Engineer: A helix glutamate, cradled by the backbone of a nanobody loop, marks this site on a bacterial N-acetyltransferase domain-containing protein.

The target is: MEEAKDVLVLQASYTNPVHAEAICHVLNGYAEDPMGGGQSLSAEVLLHLPGELAKRPHAFSVLAFVNGEPAGLVNCFEGFSTFACRPLVNIHDVAVMKAFRGLGLSQKMLQKVEDIARQRGCCKITLEVLEGNAVAQASYSKFGFAAGMFDPAHGRMLFWTKPL

The starting nanobody is: EVQLVESGGGLVQPGGSLTLSCAASGSTSSIVLTAWYRQAPGKKRELVAGIFAEGFTYYMDSVKGRFTISRDNAKNSVYLQMNSLRAEDTAVYYCAARTRFTEDDFYWGQGTLVTVSS

A model of the two together, with the target as the first chain:
């Protein structure tokens, strides 16, 4: 007889030890994936990350567990839309452990993020996705994401960084 | 509130193995993370490996594949199995534990010396 899968999706508490550990476990699993860079997080990051997230009042995370095992993670930061004068949520990481892909976990976690964003009065949810990551783009489009406003006279927005 | 006692250090030849033990007492059910640090003469103390309460483990790059951290909850003990030891692994090894992620308070053991030498 096939064992039923118990899927639990929740907003994490950064002071809950089980949640804090799950964040590190799943984020490290994503970092080891080729799309996450192909290399484990440093030991120093894994030691400090839960405490650092707990210090950020605008950070929140959504976890997925399957039969009690850490299976998925979405890390979010609340921002603000100046033109709308309303908060927004930026999704920083979306990760599903390889063993748990194909269970619709990303859609379930994104729905939880949306529920939290609406509860906070947010006007939108934003994310950045690699142009070459067609699988992630298809998943986000299915959930209702689209590329940002394209101005035919001025082109697309670019994401630029300066290391400090 | 938590006390840690290390044991198992000693002199070993390159390529050899040792198992370090860290026995915890006191409020041991409140421990959320146990880690091994090491400090060689003239160097800063460095994080070697850690184990979370639910069993997730992590290692510094130079010991991956050679060291294994594990826990025996019945004995309130954490172990560091060190294989394929090298001269650069010579250090005092410290067990450390924390009871909260939101504070940087570690409880520390006294340390146990590991010497890797011909």
């Amino acid at each position: 007889m096939e064992e039923a899968k118990d899927v639990l999706v929740l907003q994490a508490s950064y002071t809950n030890p089980v949640h804090a550990e799950a964040i590190c476990h799943v984020l490290n699993g994503y970092a080891e994936d080729p799309m996450g860079g192909g290399q484990s997080l440093s030991a120093e990051v894994l030691l400090h990350l839960p405490g650092e997230l707990a210090k950020r009042p605008h950070a929140f995370s959504v976890l997925a567990f399957v039969n009690g095992e850490p299976a998925g993670l979405v890390n979010c930061f609340e921002g603000f839309s100046t033109f709308a004068c309303r908060p927004l949520v930026n999704i920083h990481d979306v990760a599903v452990m390889k063993a748990f892909r194909g269970l619709g976990l990303s859609q379930k976690m994104l729905q939880k993020v949306e529920d939290i964003a609406r509860q906070r009065g947010c006007c939108k949810i934003t994310l950045e996705v690699l142009e070459g990551n067609a699988v992630a783009q298809a998943s986000y489009s299915k959930f209702g994401f689209a590329a940002g406003m394209f101005d035919p006279a001025h082109g697309r927005m670019l994401f630029w960084t300066k290391p400090l | 509130e938590v006390q840690l006692v290390e044991s198992g250090g000693g002199l070993v030849q390159p390529g050899g193995s040792l198992t370090l033990s860290c026995a915890a007492s006191g409020s041991t059910s409140s421990i959320v993370l146990t880690a091994w640090y090491r400090q060689a003469p003239g160097k800063k103390r460095e994080l070697v490996a850690g184990i979370f309460a639910e069993g997730f483990t992590y290692y510094m790059d130079s010991v991956k594949g050679r060291f294994t951290i594990s826990r025996d909850n019945a004995k309130n003990s954490v172990y560091l199995q060190m294989n394929s030891l090298r001269a650069e692994d010579t250090a005092v090894y410290y067990c450390a534990a924390r009871t909260r992620f939101t504070e940087d308070d570690f409880y520390w053991g006294q340390g146990t010396l590991v010497t890797v030498s011909s």

How do they meet?

Analyst: Numbering each chain sequentially, without an antibody scheme, that residue is target Glu21. It hydrogen-bonds to the backbone of binder residues 53 to 56 in CDR2, while CDR1, CDR3 and the framework touch the surrounding helices. All structures and outcomes here are computed, and none of these binders has been made or assayed.

Engineer: What does Tyr58Trp/Tyr59Val do in CDR2?

Analyst: It is predicted to be advantageous and becomes the template, the design carried forward. Position 58 keeps target Leu46 and trades Ala43 for Leu47. Position 59 loses its glancing contact with Ala43, which binder Met60 now meets. The larger indole may suit the leucines, but neither mutation is isolated.

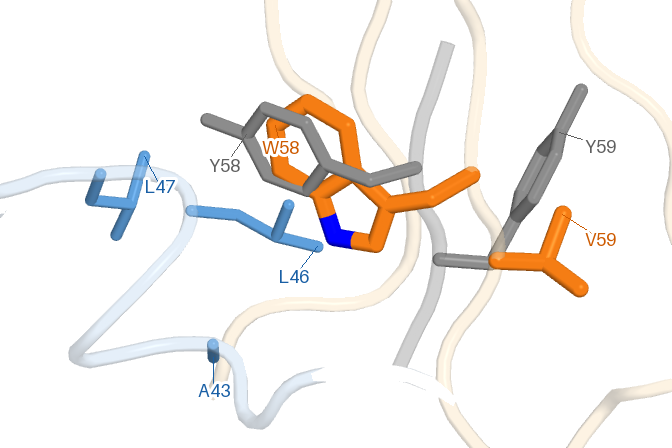
Tyr58Trp/Tyr59Val beside target Ala43, Leu46 and Leu47, with old side chains gray, new ones orange and target residues blue. These views use one predicted model apiece and draw its polar contacts as dashes; only those that persist from model to model count as bonds in the text.

Engineer: And Phe52Tyr/Phe56Thr, in the same loop?

Analyst: That pair is predicted to be severely damaging. Both phenylalanines rest against target Glu21 and Cys24, and Phe56 also reaches His25, Asn28 and Leu46. The mutant cannot be placed reliably, so its contacts are unknown.

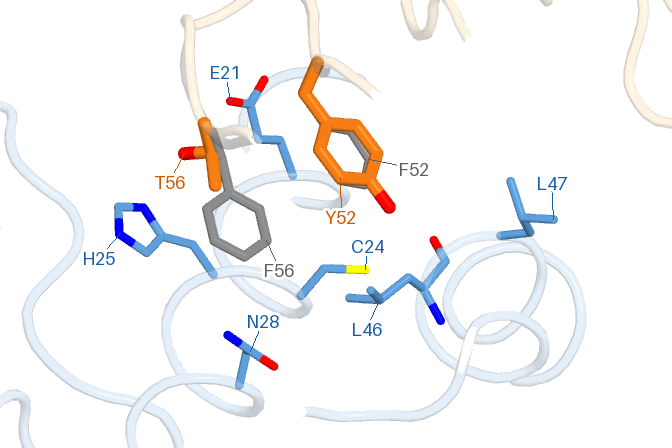
Phe52Tyr/Phe56Thr overlaid on the template pose, near target Glu21, Cys24 and Leu46.

Engineer: What about Phe56Thr alone?

Analyst: It too is predicted to be highly damaging, with no dependable binding mode. Threonine is probably too small to replace a ring spanning two helices.

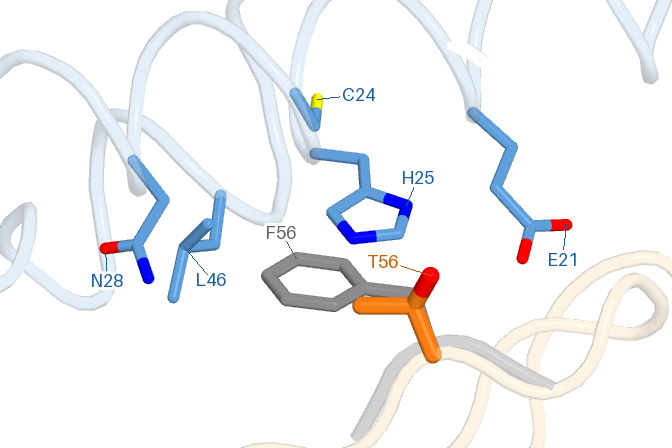
Phe56Thr in the template pose, facing target Cys24, His25 and Asn28.

Engineer: How does Val32Thr/Phe56Ile fare?

Analyst: The prediction is strongly damaging, and the placement is uncertain. Threonine adds polarity where CDR1's Val32 touches target Pro17, while isoleucine is hydrophobic but lacks Phe56's flat face. Either could contribute.

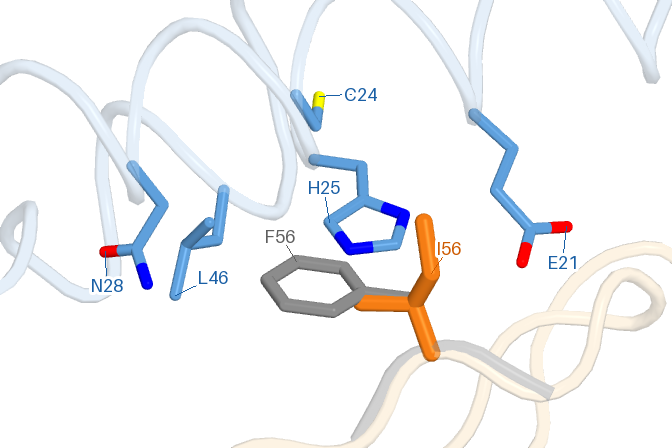
Phe56Ile superimposed on the template, by target Glu21, His25 and Leu46.

Engineer: What happens with Ala53Phe?

Analyst: This mutant is predicted to be advantageous and becomes the template. The backbone bond to target Glu21 stays, and the ring adds packing against Pro17 and Val18, plausibly covering nonpolar surface that alanine cannot reach. Binder Phe52 shifts from target Cys24 to Leu46, Trp58 exchanges target Leu47 for a hydrogen bond to Leu41's backbone, and Met60 leaves Ala43.

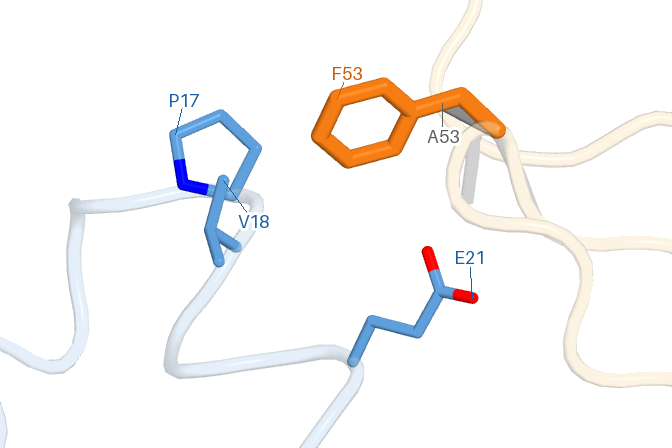
Ala53Phe with target Pro17, Val18 and Glu21.

Engineer: And Phe53Asn/Phe101His?

Analyst: Together they are predicted to be very damaging. Binder Phe53 and CDR3's Phe101 share target Pro17, with Phe101 also covering Ala20. Polar replacements may suit that patch poorly, though no trustworthy pose emerges to show it.

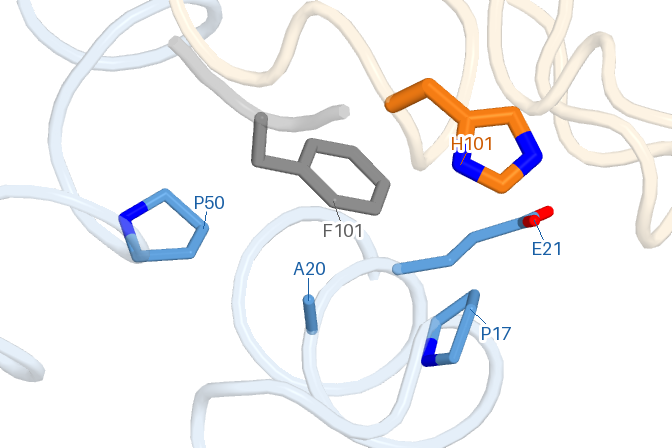
Phe101His on the template pose, near target Pro17, Ala20 and Pro50.

Engineer: What does Phe53Asn do by itself?

Analyst: It is predicted to be damaging, though less so, suggesting that His101 adds to the pair's cost. Asn53 keeps the backbone bond to target Glu21 but gives up Pro17 and Val18. Binder Trp58 loses its hydrogen bond, and framework Lys64 its salt bridge to target Glu32.

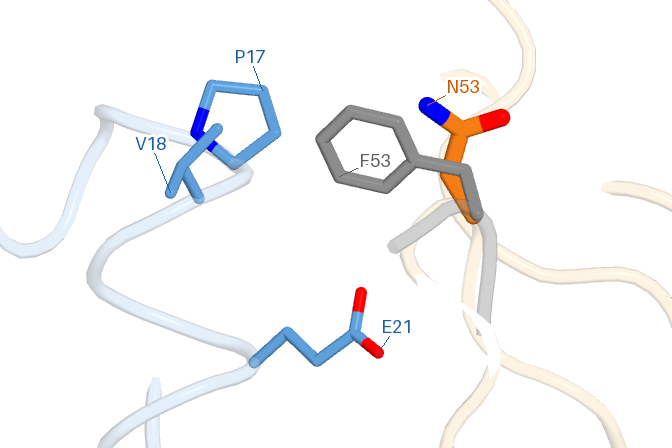
Phe53Asn beside target Pro17, Val18 and Glu21.

Engineer: How about Phe52Tyr/Arg98Lys?

Analyst: A strongly damaging effect is predicted. Tyr52 gains a hydrogen bond to target Leu46's backbone, but CDR3's Arg98 bond to target Leu47's backbone disappears, and lysine only grazes Leu47 and His48. Binder Trp58's bond goes too. Lysine may lack the guanidinium's reach, although the two mutations' effects cannot be separated.

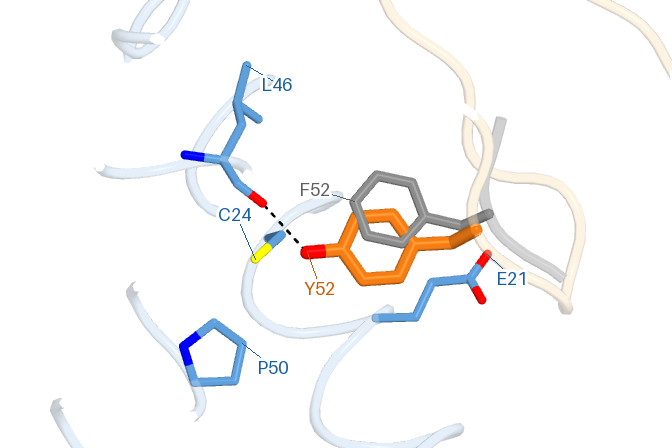
Phe52Tyr among target Glu21, Cys24, Leu46 and Pro50.

Engineer: And Phe52Lys/Trp58Met?

Analyst: It is predicted to be severely damaging, and no reliable complex results. Both rings lie against target Leu46 in the template. Lysine brings charge to that nonpolar contact, and methionine cannot donate the indole's hydrogen bond, so both are plausible causes.

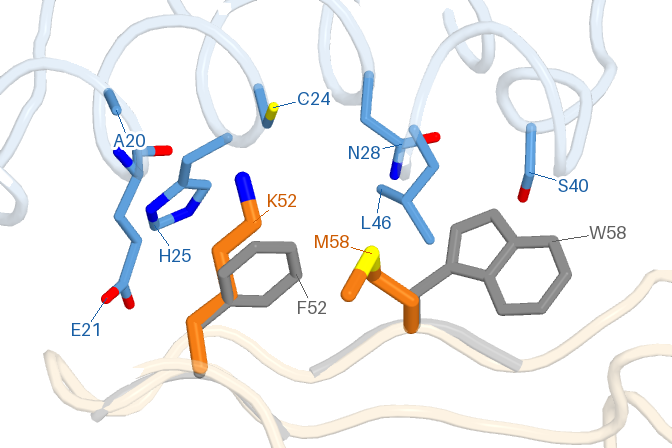
Phe52Lys/Trp58Met overlaid on the template, near target Glu21, Ser40 and Leu46.

Engineer: What of Glu54Ser?

Analyst: That mutation is predicted to be highly damaging. Binder Glu54 lies against target Val18 and Glu21. Serine hydrogen-bonds to Glu21, but that packing goes, as do the backbone bonds from binder positions 53 and 55. The longer side chain may help seat the loop.

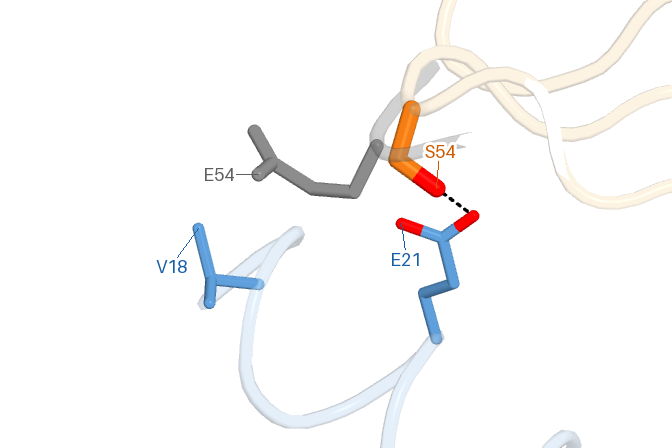
Glu54Ser with target Val18 and Glu21.

Engineer: What follows from Phe56Ile/Val59Ala?

Analyst: The mutant is predicted to be very damaging. Ile56 touches target Glu21 and His25 but misses Cys24, Asn28 and Leu46, and binder positions 55 and 56 lose their bonds to Glu21. Position 59 has no stable contact either way, making the missing ring the likelier cause.

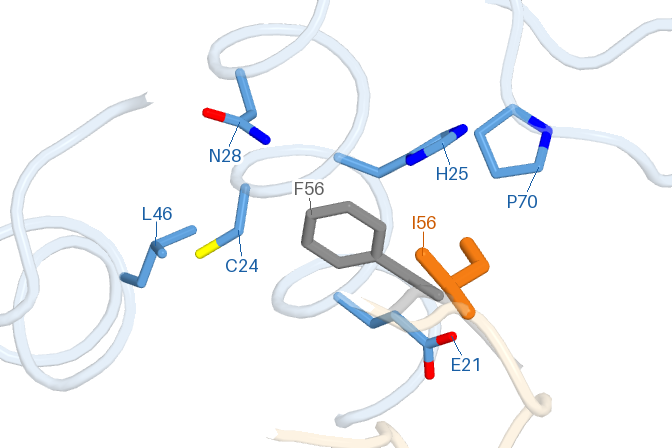
Phe56Ile with target Glu21, Cys24, His25, Asn28 and Leu46.

Engineer: And Phe52Leu?

Analyst: Leucine is predicted to be strongly damaging here. It keeps target Glu21 but swaps Leu46 for Cys24. Despite new contacts elsewhere, binder Trp58 and Arg98 lose their hydrogen bonds and Lys64 its salt bridge, suggesting that the ring helps position the wider interface.

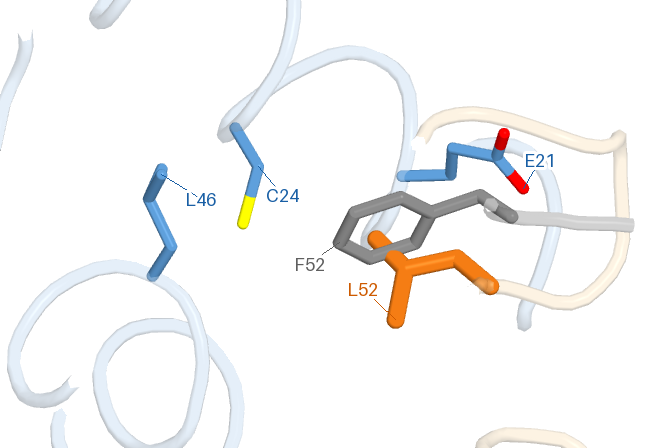
Phe52Leu beside target Glu21, Cys24 and Leu46.

Engineer: How does Phe52Ile/Phe53Tyr compare?

Analyst: It is predicted to be severely damaging. Ile52 also trades target Leu46 for Cys24. Tyr53 still covers Pro17 and Val18, but binder positions 53 and 54 lose their backbone bonds to Glu21. The resemblance to Phe52Leu points toward position 52, without clearing the tyrosine.

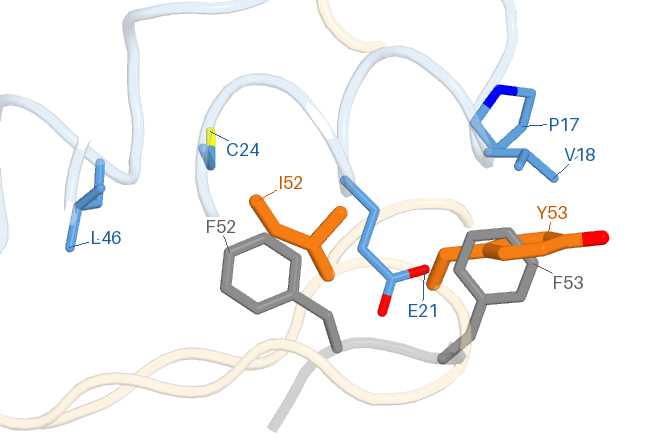
Phe52Ile/Phe53Tyr with target Pro17, Val18, Glu21, Cys24 and Leu46.

Engineer: What about Phe52Asn/Trp58Phe?

Analyst: The prediction is highly damaging, with the binding mode unresolved. Asparagine removes a ring beside target Leu46, and phenylalanine lacks the indole NH that bonds to Leu41. Either loss might matter.

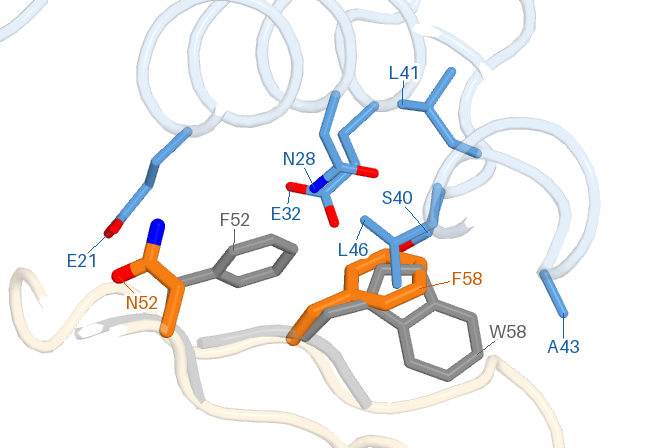
Phe52Asn/Trp58Phe in the template pose, near target Glu21, Leu41 and Leu46.

Engineer: And Gly55Leu?

Analyst: It is predicted to be very damaging. The contacts do not explain this: the backbone bond to target Glu21 survives, and binder Phe52 merely moves from Leu46 to Cys24. Perhaps the turn needs glycine's backbone freedom.

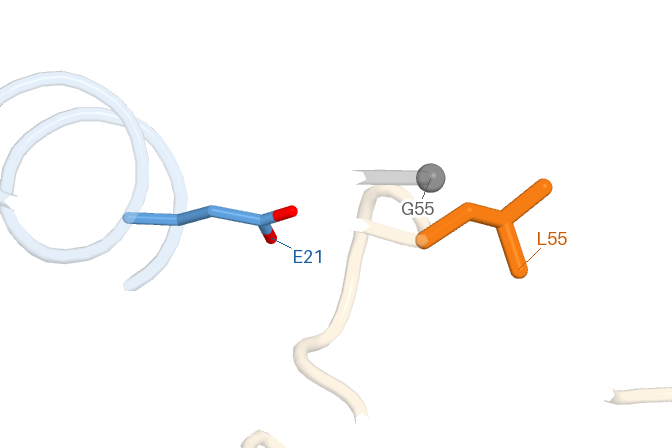
Gly55Leu next to target Glu21.

Engineer: What does Val32Trp/Arg98Tyr do?

Analyst: This pair is predicted to be strongly damaging, and its placement is unreliable. Tryptophan may crowd target Pro17, where valine fits, and tyrosine may not reproduce arginine's bond to target Leu47.

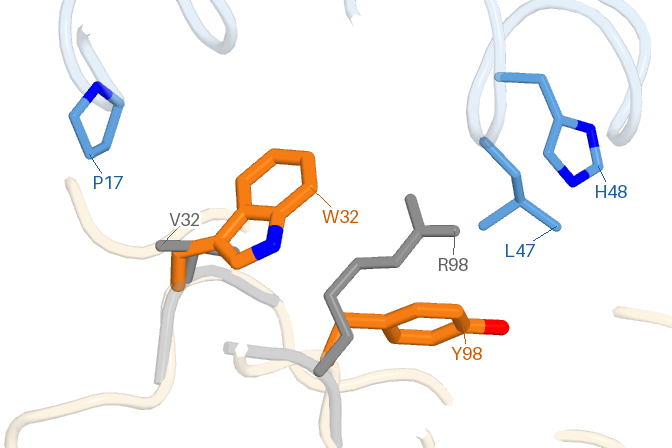
Val32Trp/Arg98Tyr superimposed on the template, by target Pro17, Leu47 and His48.

Engineer: Which design comes out best?

Analyst: The one carrying Ala53Phe/Tyr58Trp/Tyr59Val, predicted to be highly advantageous over the start, with a confidently modelled interface.

Its sequence is: EVQLVESGGGLVQPGGSLTLSCAASGSTSSIVLTAWYRQAPGKKRELVAGIFFEGFTWVMDSVKGRFTISRDNAKNSVYLQMNSLRAEDTAVYYCAARTRFTEDDFYWGQGTLVTVSS

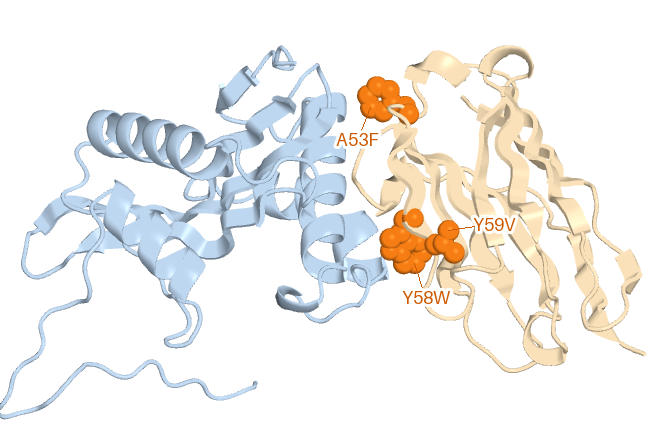
The whole complex, target pale blue and binder pale orange, with Ala53Phe/Tyr58Trp/Tyr59Val as orange spheres.

Engineer: So what does this target want from a binder?

Analyst: The predictions favor a CDR2 backbone wrapped around target Glu21, with binder Glu54 and Gly55 retained and aromatic rings on either side. These are Phe52 against target Leu46, Phe53 over Pro17 and Val18, and Phe56 across Cys24, His25, Asn28 and Leu46.

They also favor keeping binder Trp58 and Arg98 as donors to the target backbone, and Val32 and Phe101 as nonpolar cover for Pro17, though that evidence comes from paired mutations. They argue against aliphatic or small polar replacements for the CDR2 phenylalanines, serine at 54 and bulk at 55, even when a change brings a new contact.